# Substitutions in an antibody Fv against a DNA methyltransferase domain

Target, the DNA binding domain of a Planctomycetota 6-O-methylguanine DNA methyltransferase: MLTEFQLKMENAVLGLRPGEVVSFGDIAAAAGRPAAARAAGRMLSQSMDTLPWWRVVYSDGQLPPCNPSVQAERLAEEGVQLAAFRVVRSPLGRFKK

Starting Fv: VH: QVQLQESGPGLVKPSETLSLTCTVSGFSISDSFLHWVRQAPGKGLEWLGVIYSGFKPDYNTPFTSRLTISVDTSKNQFSLKLSSVTAADTAVYYCARLGKEGLGHWGQGTLVTVSS VL: EIVLTQSPDFQSVTPKEKVTITCRASQSVSNALHWYQQKPDQSPKLLIKHASTLLSGIPSRFSGSGSGTDFTLTINSLEAEDAATYYCQQQQSSPRTFGQGTKLEIK

Here is the predicted structure of the unmutated complex.
């Protein structure tokens, strides 16, 4: 069952470009519920074959524990800089600097 | 220019540990995803594992109890140890680096034969 | 574990003909599917990443297509130097896996 909130979160993730990294909280905020970061996490865990899930991380840059070596490789291919499975700098998004 | 080269003994006895080293140049080993892949004679490619920044490696499931991948940044090397080998572990072993162009840099491969 | 099944296992082909190799995944890998060429006694060479992106220096006769579970490598006009074994490989989930390979020989 997809609510309006869930559809907005999916659209926010689908709009992420290569090298654009945001947090789960950023996705929830873009969908109108900034305190609902866990809902963004649940949505992504259920949609890993249809959404660019690797572009979403924790707010401090830490990669989630599910498939971190896969996520890190996908991010590195898009020009994202990582240290010890944490995003340090990305071309676009929250970690741009 | 990016280069990788495998080295180690070509012959290992059953039940012993296979130990290989990949010496690298032309990139920062600490910022690279480094893979081991093997190929039994006449067979296909088999992914063994990957290591990043000296952190916990990610191993292919059948190898989690026998395989150790590690990095020595001071020597520009990363290594593979595979314990308790059998004839089924006879293969050409490749090291490879994931870069911006994908897994595009491979060593030449080294044959390891497991035989008494 | 995601199993990749290639077809055919072997094909004897005539130069200048179009060659199609398929790779089927046991579950969706989205576009995280790569193609490699391996000539005898050589290391694998990455041809195509993410289903359809041709690597720099790879001839334009090579192309890739597909998403999800069904992928195709195409060689539009086969050259003699294209005789090799071709592998697909998925990067969607760990462990990374390869297809069993497709060997192309020149008639």
């Amino acid at each position: 069952m997809l609510t309006e909130f869930q559809l907005k979160m999916e659209n926010a993730v689908l709009g992420l470009r290569p090298g654009e990294v945001v947090s789960f909280g950023d996705i929830a905020a873009a969908a109108g519920r900034p305190a609902a970061a866990r809902a963004a996490g649940r949505m992504l865990s259920q949609s890993m074959d249809t959404l660019p899930w690797w572009r979403v991380v924790y707010s401090d840059g830490q990669l989630p524990p599910c498939n971190p070596s896969v996520q890190a490789e996908r991010l590195a291919e898009e020009g994202v800089q990582l240290a010890a499975f944490r995003v340090v700098r990305s071309p676009l998004g929250r970690f741009k600097k | 220019q990016v280069q990788l080269q495998e080295s180690g003994p070509g012959l290992v006895k059953p039940s012993e540990t296979l130990s290989l080293t990949c010496t690298v140049s032309g990139f920062s080993i600490s910022d690279s995803f480094l893979h081991w892949v093997r190929q039994a004679p006449g067979k296909g490619l088999e992914w063994l594992g990957v290591i990043y920044s000296g952190f916990k490696p990610d191993y292919n499931t059948p190898f989690t109890s026998r395989l150790t991948i590690s990095v020595d940044t001071s020597k520009n090397q990363f290594s593979l140890k595979l314990s308790s080998v059998t004839a089924a572990d006879t293969a050409v072993y490749y090291c490879a680096r994931l870069g911006k162009e994908g897994l595009g840099h491979w060593g030449q491969g080294t044959l390891v034969t497991v035989s008494s | 574990e995601i199993v990749l099944t290639q077809s055919p296992d072997f094909q004897s082909v005539t130069p200048k003909e179009k060659v199609t190799i398929t790779c089927r995944a046991s579950q969706s890998v989205s576009n995280a599917l790569h193609w490699y060429q391996q000539k005898p006694d050589q290391s694998p060479k990455l041809l195509i990443k993410h289903a359809s992106t041709l690597l720099s220096g790879i001839p334009s006769r090579f192309s890739g297509s597909g998403s999800g579970t069904d992928f195709t490598l195409t060689i539009n006009s086969l050259e003699a130097e294209d005789a090799a074994t071709y592998y697909c490989q998925q990067q969607q989930s760990s462990p990374r896996t390869f297809g069993q390979g497709t060997k192309l020989e020149i008639k």

The site centres on the helical target residues S69, V70, A72, E73, R74, A76 and E77. Around them lie M48, D49, W53 and N67, and a hydrophobic patch of L82, A84 and F85. Initially, target E73 forms a salt bridge with light-chain R96 and hydrogen bonds with heavy-chain H35 and light-chain Q91.

Numbering is sequential along each chain and follows no antibody scheme. All structures and binding outcomes here are computed, not measured.

## Heavy-chain L98F

Heavy-chain L98F, in CDR-H3, is predicted to improve binding and is carried forward. Leucine rests against target E73 alone, whereas phenylalanine also reaches E77, a helical turn away. The broader ring probably covers the aliphatic parts of both glutamates.

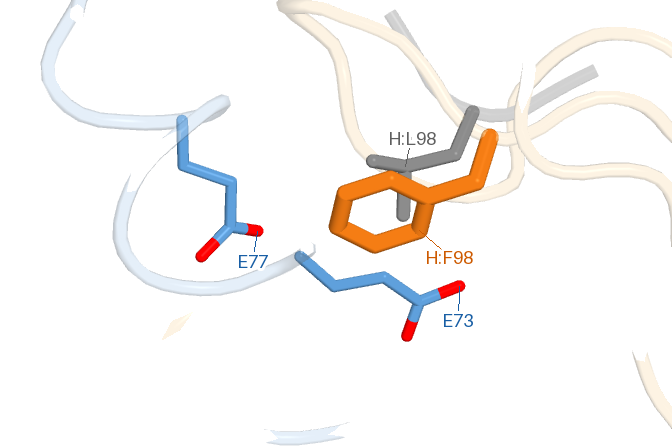
Heavy-chain L98F, with the old side chain gray, the new one orange, and target E73 and E77 blue. Here and below, any dashes link polar atoms that lie close in one sampled model; the description keeps to bonds found in a majority of the models.

## Heavy-chain Y52H + light-chain S94A

This variant scores below the best design so far. In CDR-H2, histidine loses the tyrosine's hydrogen bond to the target L82 backbone, while heavy-chain F55 gains contact with target A72. In CDR-L3, alanine only grazes target N67 and V70, as serine does. The cost cannot be assigned to either substitution.

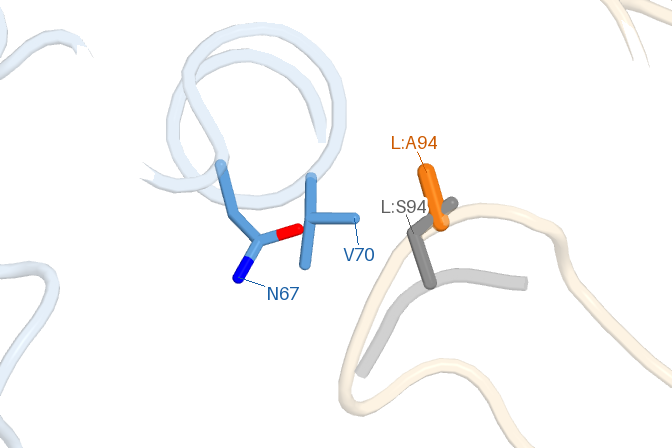
Light-chain S94A beside target N67 and V70.

## Heavy-chain F55M + G102H + light-chain H50W + Q91D

The predicted effect is positive, and all four substitutions are kept. In CDR-L2, tryptophan preserves the hydrogen bond to target E77 and adds packing against R74 and E77, while neighbouring light-chain K49 gains a salt bridge to E77. Heavy-chain M55 maintains contact with target F85, and heavy-chain H102 remains peripheral.

Light-chain D91 trades a hydrogen bond to target E73 for a close approach of negative charges. The gains around the tryptophan may outweigh this repulsion, although no contribution is isolated.

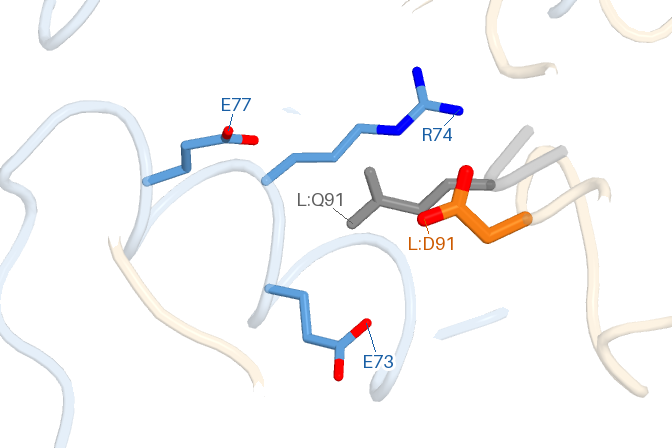
Light-chain Q91D with target E73, R74 and E77.

## Heavy-chain M55F + F98Y + light-chain W50H + Q92K

This combination is predicted to be severely damaging. Light-chain H50 gives up the tryptophan's hold on target R74 and E77. Light-chain K92 exchanges hydrogen bonds to target R74 and the M48 backbone for packing on M48 and a salt bridge with D49.

Heavy-chain F55 spreads over target A83 to F85, heavy-chain Y98 hydrogen-bonds to E77, and light-chain S28 bonds to D49. These additions apparently cannot offset the losses around target R74.

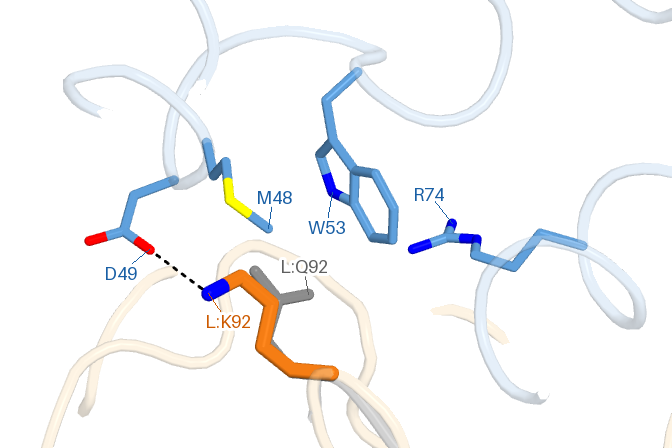
Light-chain Q92K among target M48, D49, W53 and R74.

## Heavy-chain K100T + H102Y + light-chain S28N + S93R

The variant scores far below the best design so far. Locally, little is lost: both heavy-chain positions are marginal, light-chain N28 still meets target D49, and light-chain R93 adds packing against M48 and N67. Elsewhere, target E77 loses its bonds to light-chain K49 and W50, and the target L82 backbone loses its bond to heavy-chain Y52. This suggests a shift in how the Fv sits.

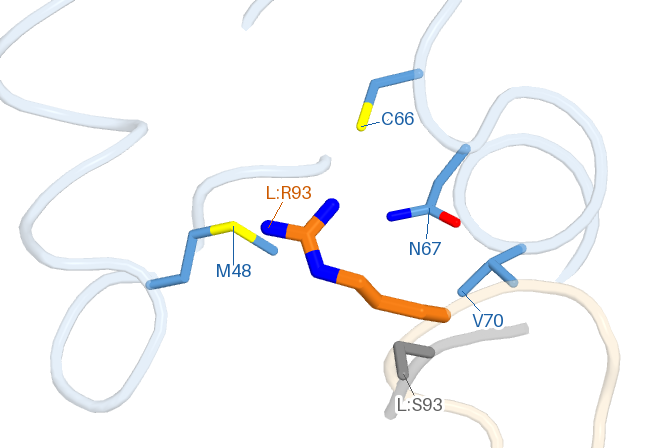
Light-chain S93R with target M48, C66, N67 and V70.

## Light-chain S94H

On its own, light-chain S94H is predicted to impair binding. Its backbone hydrogen bond to target N67 survives, but light-chain K49 and W50 again lose their bonds to target E77, as does heavy-chain Y52 to L82. The larger side chain may fit only by displacing other parts of the interface.

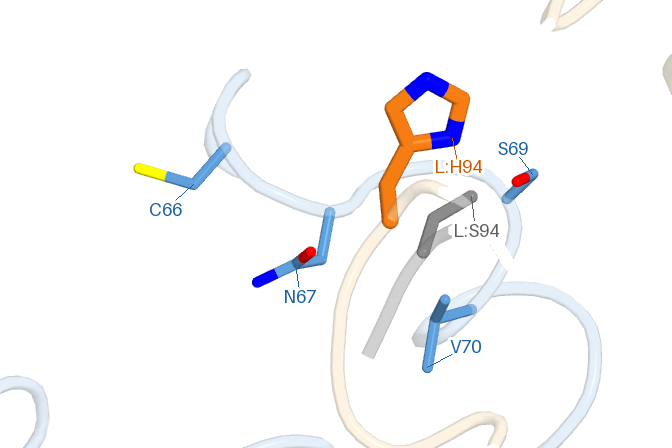
Light-chain S94H near target C66, N67, S69 and V70.

## Heavy-chain S53G

Heavy-chain S53G is predicted to be tolerated, scoring about level with the best design so far, and is not adopted. This CDR-H2 serine only brushes target A84 and glycine makes no lasting contact, so the side chain seems to contribute little.

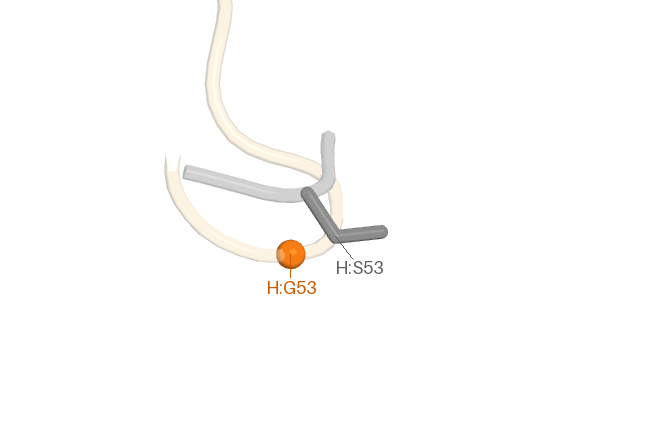
Heavy-chain S53G, with no target residue near enough to draw.

## Heavy-chain K56P + F98Y + H102G + light-chain W50H

By the model, this variant is less likely to bind. Heavy-chain positions 56 and 102 stay at the fringe, heavy-chain Y98 hydrogen-bonds to target E77, and heavy-chain M55 gains contact with A84. Light-chain H50, however, loses the packing on target R74 and E77 and the bond to E77. Removing the indole is a plausible cause, but both variants with light-chain W50H also carry heavy-chain F98Y.

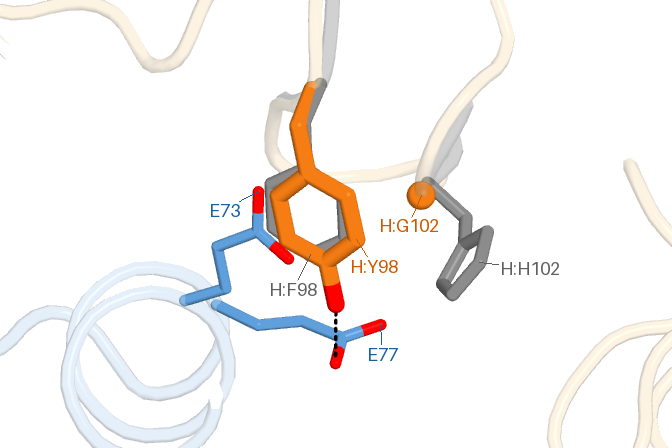
Heavy-chain F98Y + H102G beside target E73 and E77.

## Heavy-chain G54A + light-chain S94Y

The predicted effect is strongly negative. Beforehand, heavy-chain G54 lies at the edge of target A84, and the light-chain S94 backbone bonds to N67. The variant cannot be placed reliably on the target, so new contacts offer no explanation. Crowding at either small residue is possible.

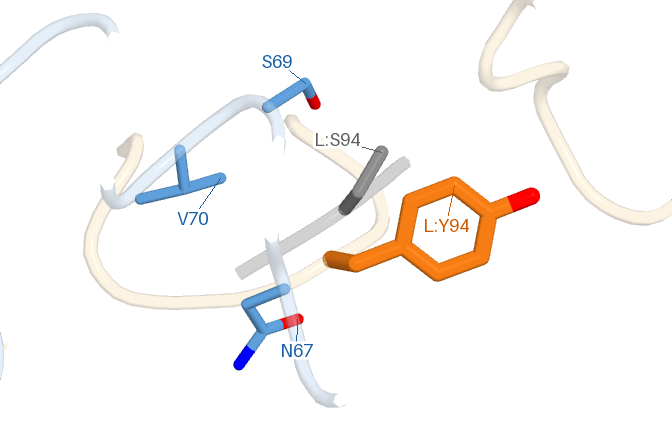
Light-chain S94Y with target N67, S69 and V70.

## Heavy-chain S53I + F98V + light-chain D91E + Q92R

Together these substitutions are predicted to impair binding. Heavy-chain V98 no longer reaches target E77, heavy-chain I53 makes no stable contact, and light-chain E91 keeps a negative charge beside target E73. Light-chain R92, like lysine earlier, pairs with target D49 at the expense of hydrogen bonds to M48 and R74.

Light-chain S28 gains a bond to target D49, while heavy-chain Y52 and light-chain W50 lose theirs to L82 and E77. Pairing with target D49 again seems insufficient compensation.

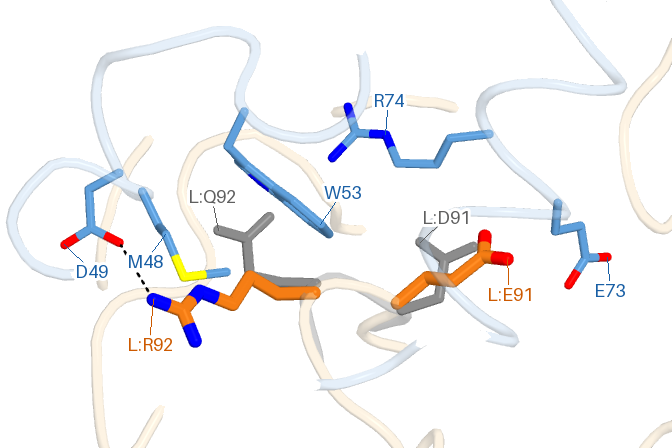
Light-chain Q92R + D91E with target M48, D49, W53, E73 and R74.

## Heavy-chain Y52F + light-chain S94D

This pair scores far below the best design so far. Lacking the hydroxyl, heavy-chain F52 cannot bond to the target L82 backbone, though heavy-chain M55 gains contact with A84. Light-chain D94 keeps its backbone bond to target N67 and adds a hydrogen bond to S69, while light-chain R96 loses its packing on S69 and its bond to that residue's backbone. The aspartate may compete with the arginine or draw it aside.

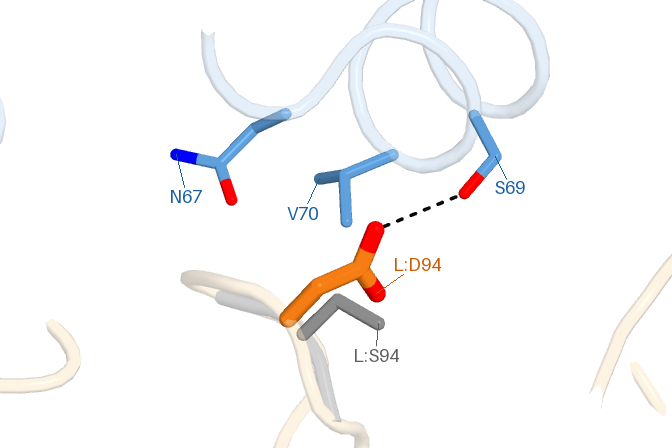
Light-chain S94D beside target N67, S69 and V70.

## Heavy-chain Y52S + light-chain N31D

These substitutions are predicted to be advantageous, and both are retained. Heavy-chain S52 gives up the bond to the target L82 backbone, and light-chain position 31, in CDR-L1, has no persistent contact before or after. The contacts do not explain the gain. The L82 bond does appear dispensable, which makes its loss a doubtful explanation for earlier declines.

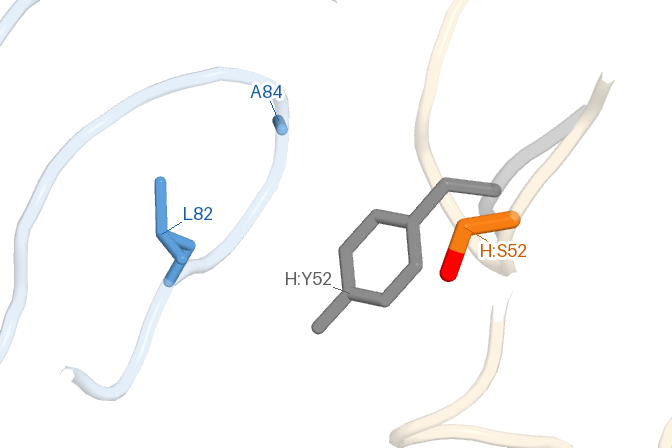
Heavy-chain Y52S with target L82 and A84.

## Heavy-chain G104A

The predicted effect of heavy-chain G104A is about neutral, and glycine stays. Neither residue engages the target from this CDR-H3 position, and the loop appears to have room for a methyl group.

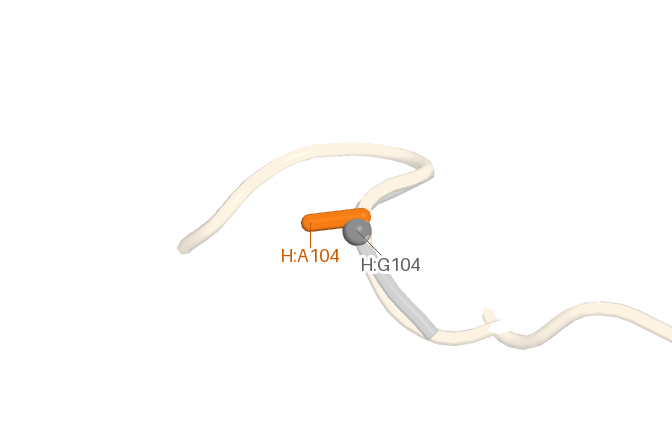
Heavy-chain G104A, with no target residue within drawing distance.

## Heavy-chain H35K + M55V + D58H + light-chain S94W

This variant is much less likely to bind, by the model. Every replaced residue has a target partner: heavy-chain H35 bonds to E73, heavy-chain D58 to S69, and the light-chain S94 backbone to N67, while heavy-chain M55 lies against A72, A84 and F85. No dependable binding geometry emerges, perhaps because so many supports change at once.

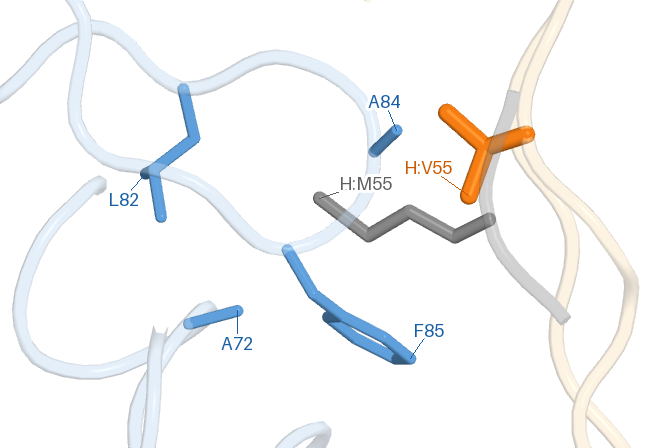
Heavy-chain M55V laid onto the earlier design's pose, with target A72, L82, A84 and F85.

## Heavy-chain G54R + light-chain R96L

The pair is predicted to impair binding greatly, and the model finds no convincing placement. Light-chain R96 normally bonds to target S69, packs against S69 and V70, and forms the salt bridge with E73. Leucine can supply none of the polar interactions, a likely cause, although bulk replacing heavy-chain G54 near target A84 may also contribute.

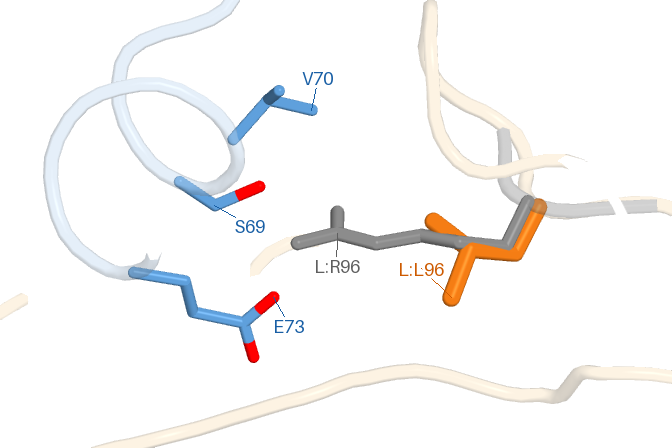
Light-chain R96L laid onto the earlier design's pose, with target S69, V70 and E73.

## The final design

The best design overall carries heavy-chain Y52S + F55M + L98F + G102H and light-chain N31D + H50W + Q91D. It scores far above the start, and its interface is predicted with moderate confidence.

Final Fv: VH: QVQLQESGPGLVKPSETLSLTCTVSGFSISDSFLHWVRQAPGKGLEWLGVISSGMKPDYNTPFTSRLTISVDTSKNQFSLKLSSVTAADTAVYYCARFGKEHLGHWGQGTLVTVSS VL: EIVLTQSPDFQSVTPKEKVTITCRASQSVSDALHWYQQKPDQSPKLLIKWASTLLSGIPSRFSGSGSGTDFTLTINSLEAEDAATYYCQQDQSSPRTFGQGTKLEIK

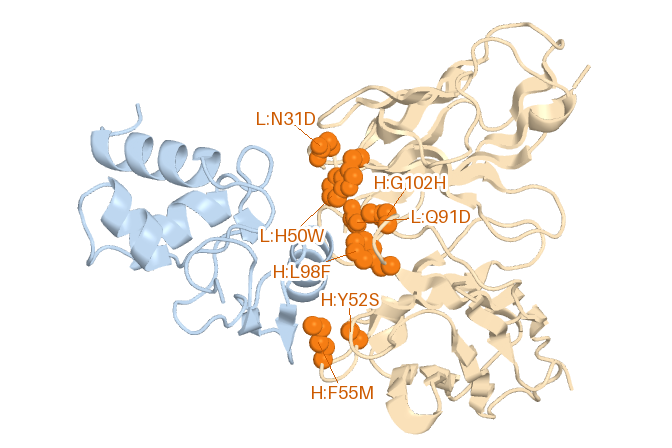
The final complex, with the target pale blue, the binder pale orange and side chains that differ from the start as orange spheres.

## What the target wants from a binder

The predictions favor polar partners for target S69 and E73, supplied by light-chain R96 and heavy-chain H35 and D58. Around them, they favor aromatic rings along the helix: heavy-chain F33 on target A72, E73 and A76, heavy-chain F98 across E73 and E77, and light-chain W50 on R74. Only heavy-chain F98 has a benefit shown in isolation.

At the edges, hydrophobic heavy-chain M55 covers target A72, A84 and F85. Neutral light-chain Q92 bonds to target M48 and R74, and small light-chain S28 and S30 meet D49. Serine is favored at light-chain position 94, where every variant with a replacement scores lower, although only histidine is tested alone.

The predictions argue against bulk at light-chain position 94. On evidence from combined substitutions only, they also disfavor removing light-chain R96 or W50, placing a positive charge at light-chain position 92, and enlarging heavy-chain G54. A new salt bridge or hydrogen bond is a poor guide to predicted binding when it comes at the cost of contacts along the central helix.